# A helical minibinder against the strands of YabP

Strands offer a helical binder an awkward mixture of chemistry: hydrophobic side chains that favor burial lie beside charged residues and backbone groups that need polar partners. This was the problem posed by the sporulation protein YabP from Oscillospiraceae, approached here with a 64-residue minibinder that faced it with two helices.

Target sequence: MNENNIQTKPHNVIIDNRRKMELTGVRDVSGFDEQTVSLITEMGGLVIKGTGLHITRLSLDTGDVTVEGNVNAMQYTTAGTPSKGIVSKLFR

Starting binder: SEEDEAFRALIRIYERLIELFAKARDSMSAAEKKEVYAILNTMLKYIRFLRRRARREEEEEENN

The two are predicted to dock like this:
């Protein structure tokens, strides 16, 4: 049943009444506070803006994140790419 | 290995701390919440570093 699982996990975002976001395909969390949650996803960097934001569930093994609070905006960015050190290693 | 299991346990502990904070935050002052966010972001920074290391080690094992 679990042998040879599909490697790629889809990235989905479900927004429930702008108070709850359920996200899949999350590779990492880069930082968060009550106004901003910054994620690295399979589809790039994702910045969530709002008020009273907090992470209510984090599972890095499965790539799942739940964010609650008042969600004002979400924006995909290229800023979620690997750090400068990693880029320098690739271009060496 | 025991190091891999300890690292996975550390990640699970961090994830549970986040969940507990989410349940407790309504009873905390704004200043207390800011302090907890600073702590959680600091811990996250080290966890991210360790996760990148663990990924590189897995890739090396798969190659040989």
């Amino acid at each position: 049943m679990n042998e040879n699982n599909i490697q790629t996990k889809p990235h989905n975002v479900i927004i429930d009444n702008r108070r709850k976001m359920e996200l899949t395909g999350v590779r990492d969390v880069s930082g968060f506070d009550e106004q901003t949650v910054s994620l690295i996803t399979e589809m790039g960097g994702l910045v969530i803006k709002g008020t009273g934001l907090h992470i209510t569930r984090l599972s890095l093994d499965t790539g799942d994140v739940t964010v609650e609070g008042n969600v004002n905006a979400m924006q995909y960015t290229t800023a979620g790419t690997p750090s400068k050190g990693i880029v320098s290693k690739l271009f060496r | 290995s025991e190091e891999d299991e300890a690292f996975r346990a550390l990640i699970r502990i961090y994830e549970r701390l986040i969940e507990l904070f989410a349940k407790a935050r309504d009873s905390m002052s704004a200043a207390e919440k800011k302090e907890v966010y600073a702590i959680l972001n600091t811990m996250l920074k080290y966890i991210r570093f360790l996760r990148r290391r663990a990924r590189r080690e897995e890739e090396e094992e798969e190659n040989n």

The structures were computed, and every verdict on binding came from a prediction about the interface, not a measurement. Each step made one or two swaps in the baseline, the best design up to that point.

## The target's Leu60, Ile55 and Asp28

Swapping Ile11 to Val in helix 1 ranked the binder lower. Both side chains only grazed the target's Leu60, so local contacts explained little, although binder Lys33 and Arg51 lost packing elsewhere.

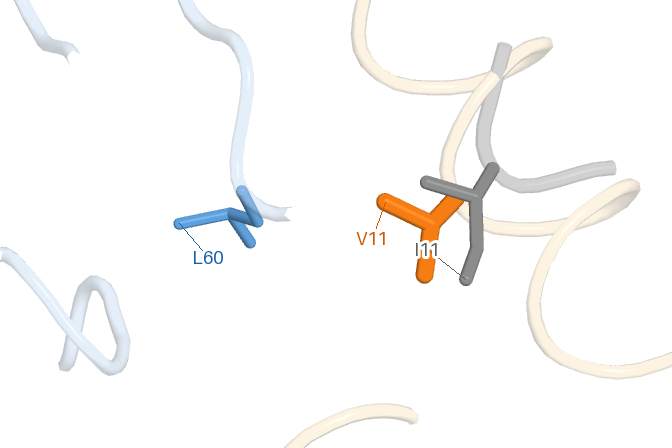
Ile11 to Val near target Leu60, with the old side chain gray, the new one orange and target residues blue. Throughout, dashed lines are the polar contacts of just the one model drawn; some don't hold up in repeat predictions, and the text doesn't count them.

Ile18 to Val with Arg48 to His scored above the starting design and became the baseline. In helix 1, Ile18 had packed on target Ile55, whereas the smaller Val also met Phe32 and Leu58, suggesting a better fit among these hydrophobic residues. In helix 2, His48 exchanged arginine's salt bridge to target Asp28 for hydrogen bonds to Asp28 and the Val29 backbone. Either swap could have supplied the gain.

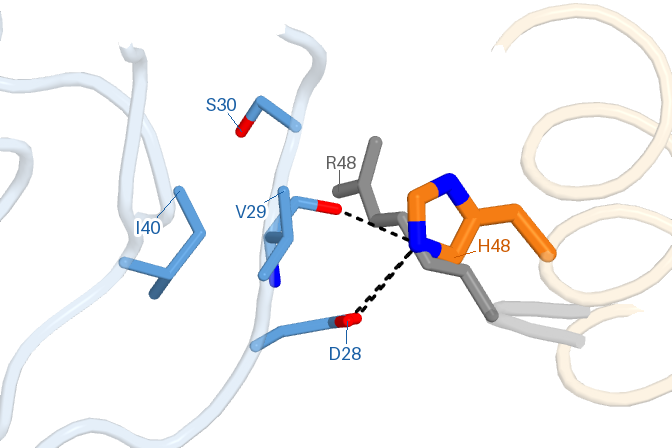
Arg48 to His beside target Asp28, Val29 and Ser30.

## Helix 1 along the target's His54 to Leu60

Asp4 to Pro with Glu15 to Val ranked far lower. Position 4 had no stable contact in either form. Glu15 had lain against target Leu58 and Ser59 and hydrogen-bonded to the Leu60 backbone, but Val kept only Leu58. The missing bond was a plausible cause, though proline might also have disturbed the helix.

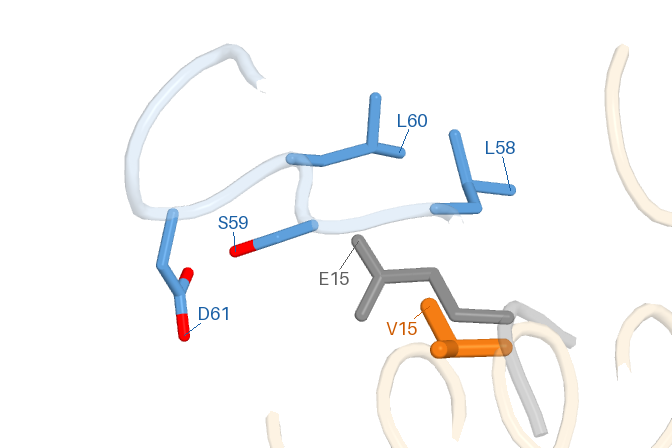
Glu15 to Val beside target Leu58, Ser59 and Leu60.

On its own, Val18 to Asn scored far below the baseline, and the complex could not be modelled with confidence. Valine had sat among target Phe32, Ile55 and Leu58, where a polar amide would probably shed water without finding replacement partners.

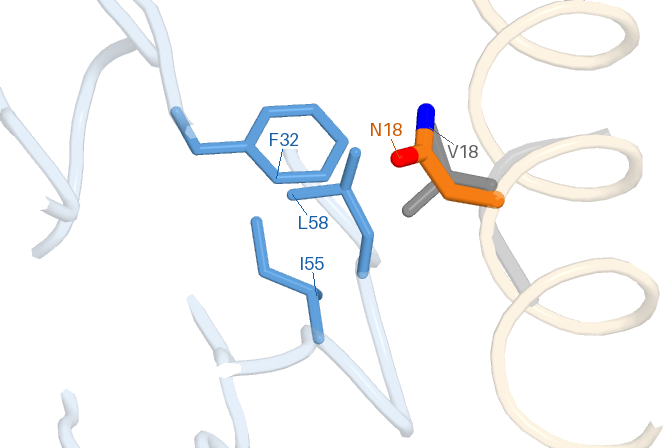
Val18 to Asn, laid onto the earlier pose, with target Phe32, Ile55 and Leu58.

The next step, Arg8 to Phe with Glu19 to Asp, also ranked much lower. Neither residue at position 8 engaged the target consistently. Glu19 had packed on target Arg57 and hydrogen-bonded to the Leu58 backbone, while Asp merely brushed Thr56. With the charge unchanged, the shorter reach may have mattered.

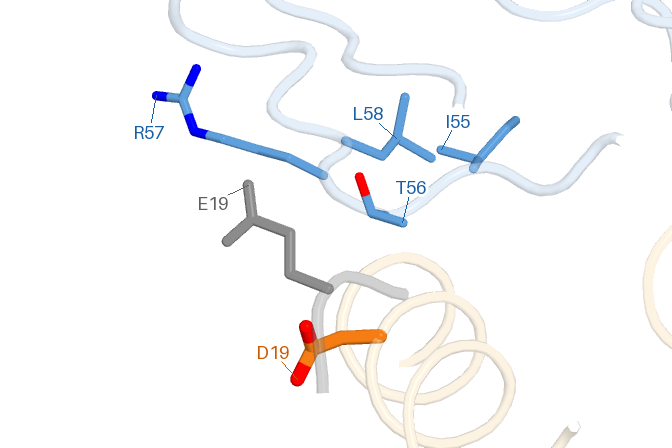
Glu19 to Asp near target Thr56, Arg57 and Leu58.

Asp4 to Gly combined with Glu15 to Ile scored well below the baseline. Position 4 again stayed clear of the target. Ile15 packed on target Leu58 and Leu60, but its hydrocarbon side chain could not replace glutamate's backbone hydrogen bond.

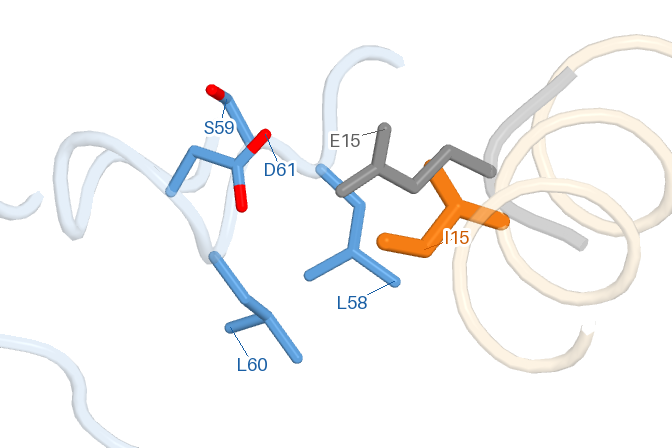
Glu15 to Ile beside target Leu58, Ser59 and Leu60.

Pairing Val18 to Asn with Glu19 to Lys ranked the design far lower and left its placement uncertain. Asn18 had already done this alone, so the step revealed little about lysine.

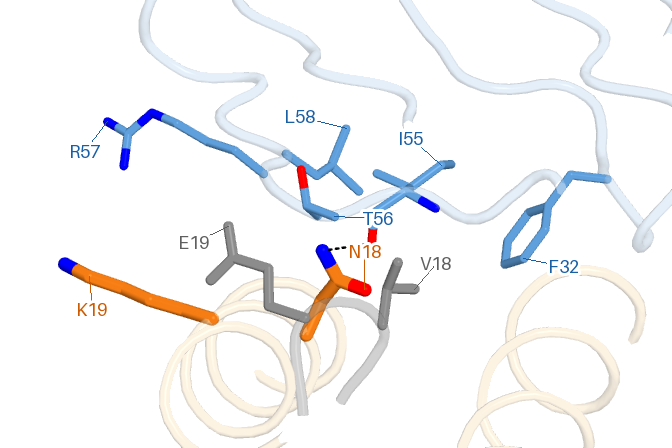
Val18 to Asn and Glu19 to Lys with target Phe32, Ile55, Arg57 and Leu58.

Glu19 to Lys with Arg25 to Glu fell far below the baseline. Arg25 had formed a salt bridge with target Glu34 and a hydrogen bond with His54. Neither new residue held a contact, and the binder shifted, moving Val18 from its hydrophobic partners onto Thr56 and Arg57. Repulsion was plausible, since each reversal matched the charge of a former partner, Arg57 or Glu34.

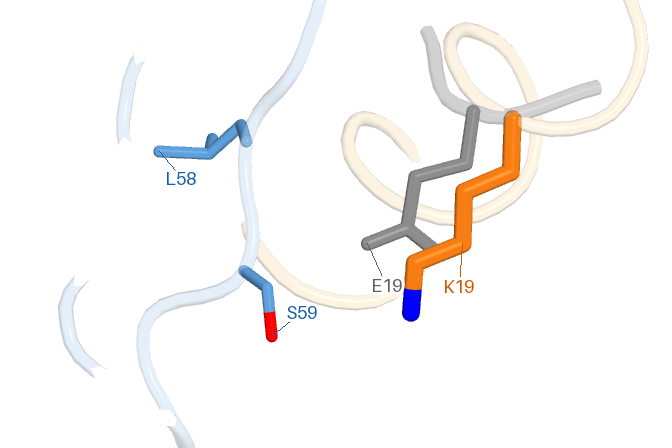
Glu19 to Lys near target Leu58 and Ser59, with the old binder laid onto the new pose.

After Arg8 to Asn and Ala22 to Met, the binder ranked much lower and had no reliable docking position. Arg8 had made no lasting contact, whereas Ala22 had rested against target Thr56, where methionine may have been too bulky.

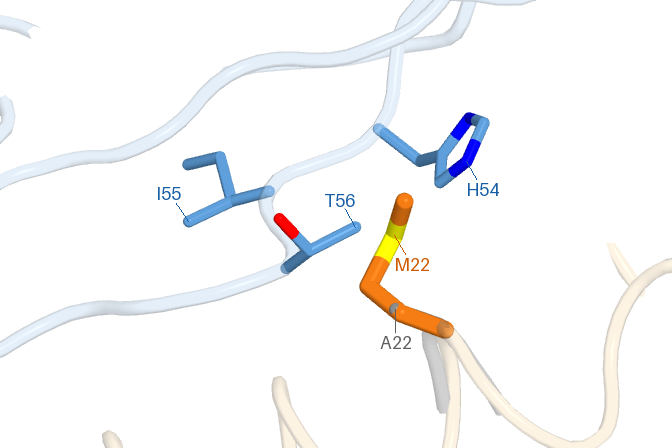
Ala22 to Met, laid onto the earlier pose, with target His54, Ile55 and Thr56.

## Both helices around the target's Phe32 and Thr56

Tyr14 to Phe ranked higher and was carried forward. This helix 1 ring kept its packing on target Leu58 and also reached Phe32. Removing the hydroxyl probably suited those nonpolar surroundings.

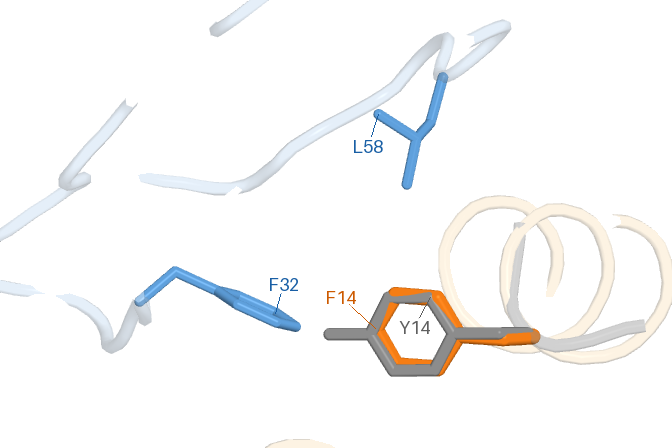
Tyr14 to Phe with target Phe32 and Leu58.

In helix 2, Leu44 to Thr scored below the new baseline. Leucine had packed on target Val29 and Ser30, while threonine kept Val29 and hydrogen-bonded to the Ser30 backbone. That bond apparently did not compensate for the smaller hydrophobic surface and for contacts lost by binder Tyr37 and His48.

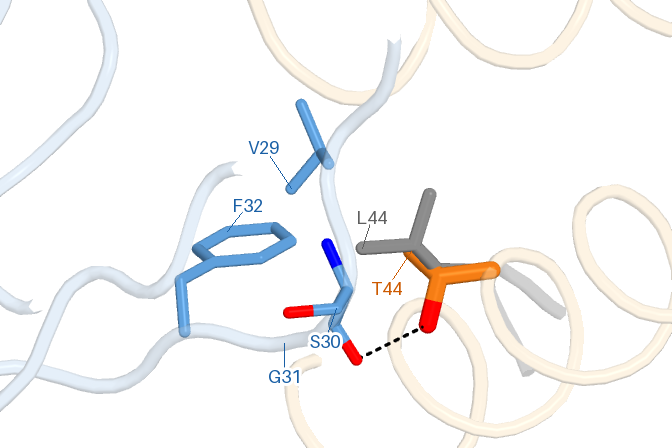
Leu44 to Thr near target Val29 and Ser30, with the old binder laid onto the new pose.

The single swap Ala22 to Ile ranked far lower, with no dependable model of the complex. This isolated position 22 and suggested that its close approach to target Thr56 left little room for a larger side chain.

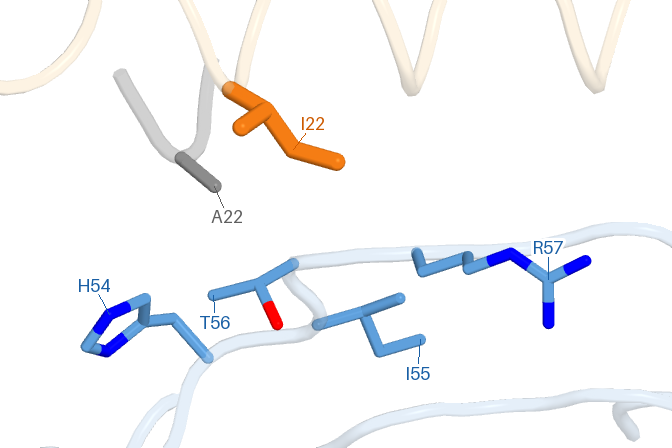
Ala22 to Ile near target Ile55, Thr56 and Arg57.

Val18 to Met with Lys33 to Arg came in below the baseline. Arg33, in helix 2, preserved the salt bridge to target Glu34. Met18 retained Phe32 and Ile55 but lost Leu58, hinting that the long, flexible chain fitted less well than valine, though the swaps were not separated.

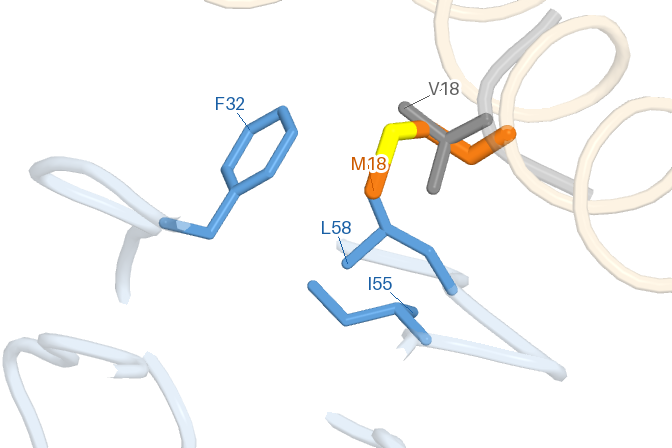
Val18 to Met with target Phe32, Ile55 and Leu58.

Tyr37 to Ile with Arg52 to Glu, both in helix 2, ranked higher and gave the next baseline. Isoleucine still packed on target Phe32 and Asp33, but gave up tyrosine's Glu34 contact and its hydrogen bond to the Leu53 backbone. Binder Lys33 gained packing on Glu34. Glu52 lightly touched target Lys84, a complementary charge, where arginine had held no contact. These changes did not clearly explain the gain or assign it to either swap.

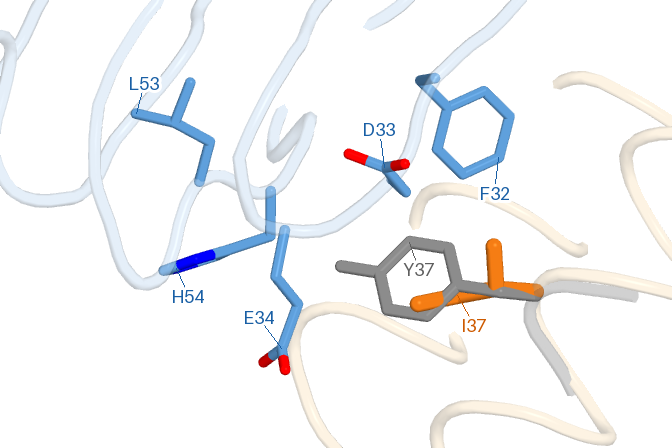
Tyr37 to Ile beside target Phe32, Asp33, Glu34 and Leu53.

## The target's Leu58 to Asp61 segment

Arg12 to His with Glu15 to Leu scored far below that baseline. His12 lost arginine's salt bridge to target Asp61, and Leu15 kept Leu58 but neither Ser59 nor the Leu60 hydrogen bond. Binder Phe14 and Val18 also lost packing, as though these polar contacts had helped to seat helix 1.

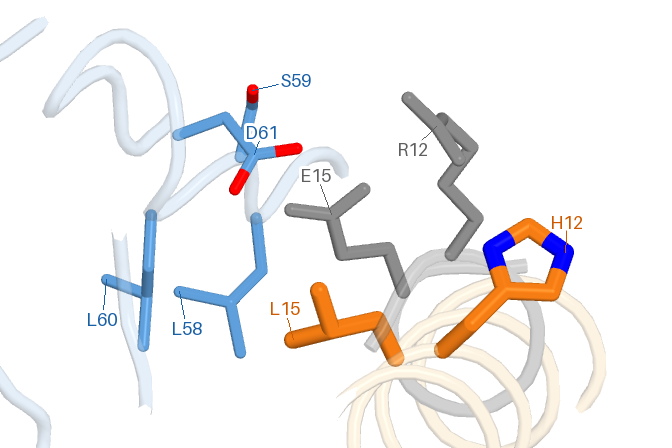
Glu15 to Leu and Arg12 to His along target Leu58 to Asp61.

Glu15 to Lys with Ala22 to Gln ranked much lower. Lys15 touched only target Leu58 and, unlike glutamate, could not accept a backbone hydrogen bond. Gln22 lay on His54 and Ile55 instead of Thr56, consistent with crowding. The binder moved, and its Glu19 lost Arg57 and Leu58.

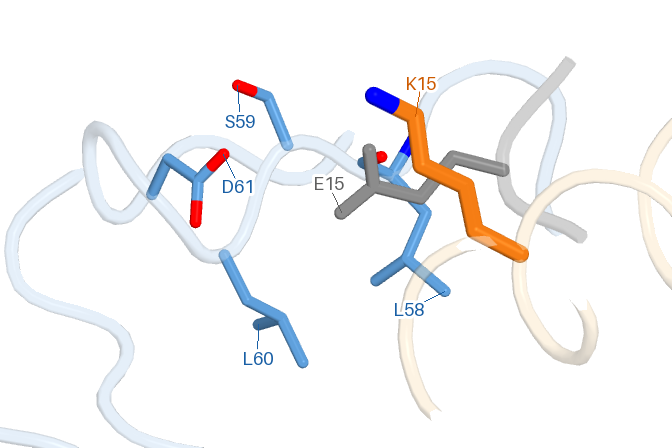
Glu15 to Lys beside target Leu58, Ser59 and Leu60.

## The whole interface

The best design carried Tyr14 to Phe, Ile18 to Val, Tyr37 to Ile, Arg48 to His and Arg52 to Glu. It ranked far higher than the start, with a confidently predicted interface.

Final binder: SEEDEAFRALIRIFERLVELFAKARDSMSAAEKKEVIAILNTMLKYIHFLRERARREEEEEENN

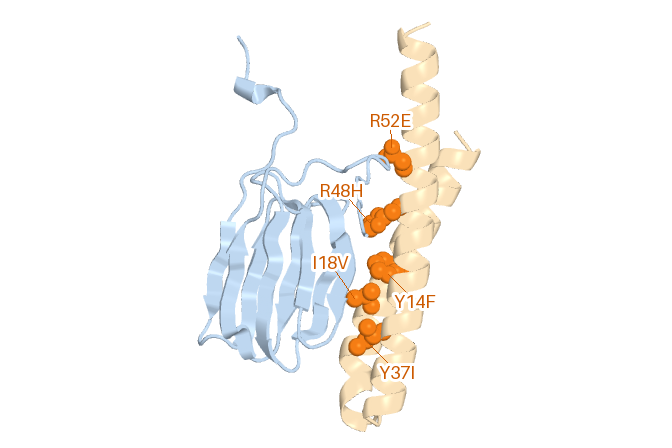
The final complex, with the target pale blue, the binder pale orange and side chains that differ from the start as orange spheres.

The predictions favored nonpolar side chains over the target's Phe32, Ile55, Leu58 and Val29: Phe14, a compact Val18, Ile37, Leu40 and Leu44. Facing target Thr56, they favored a side chain as small as Ala22.

Around this core, they favored Glu15 and Glu19 reaching the target backbone at Leu60 and Leu58, although these were only ever changed alongside other residues. The best model also paired binder Arg12 with Asp61, Arg25 and Lys33 with Glu34, His48 and Arg51 with Asp28, and Glu59 with Lys84.

The predictions argued against a polar residue at 18, bulk at 22, smaller side chains at 11 and 44, replacing either glutamate at 15 or 19, and reversing the charges at 19 and 25 together.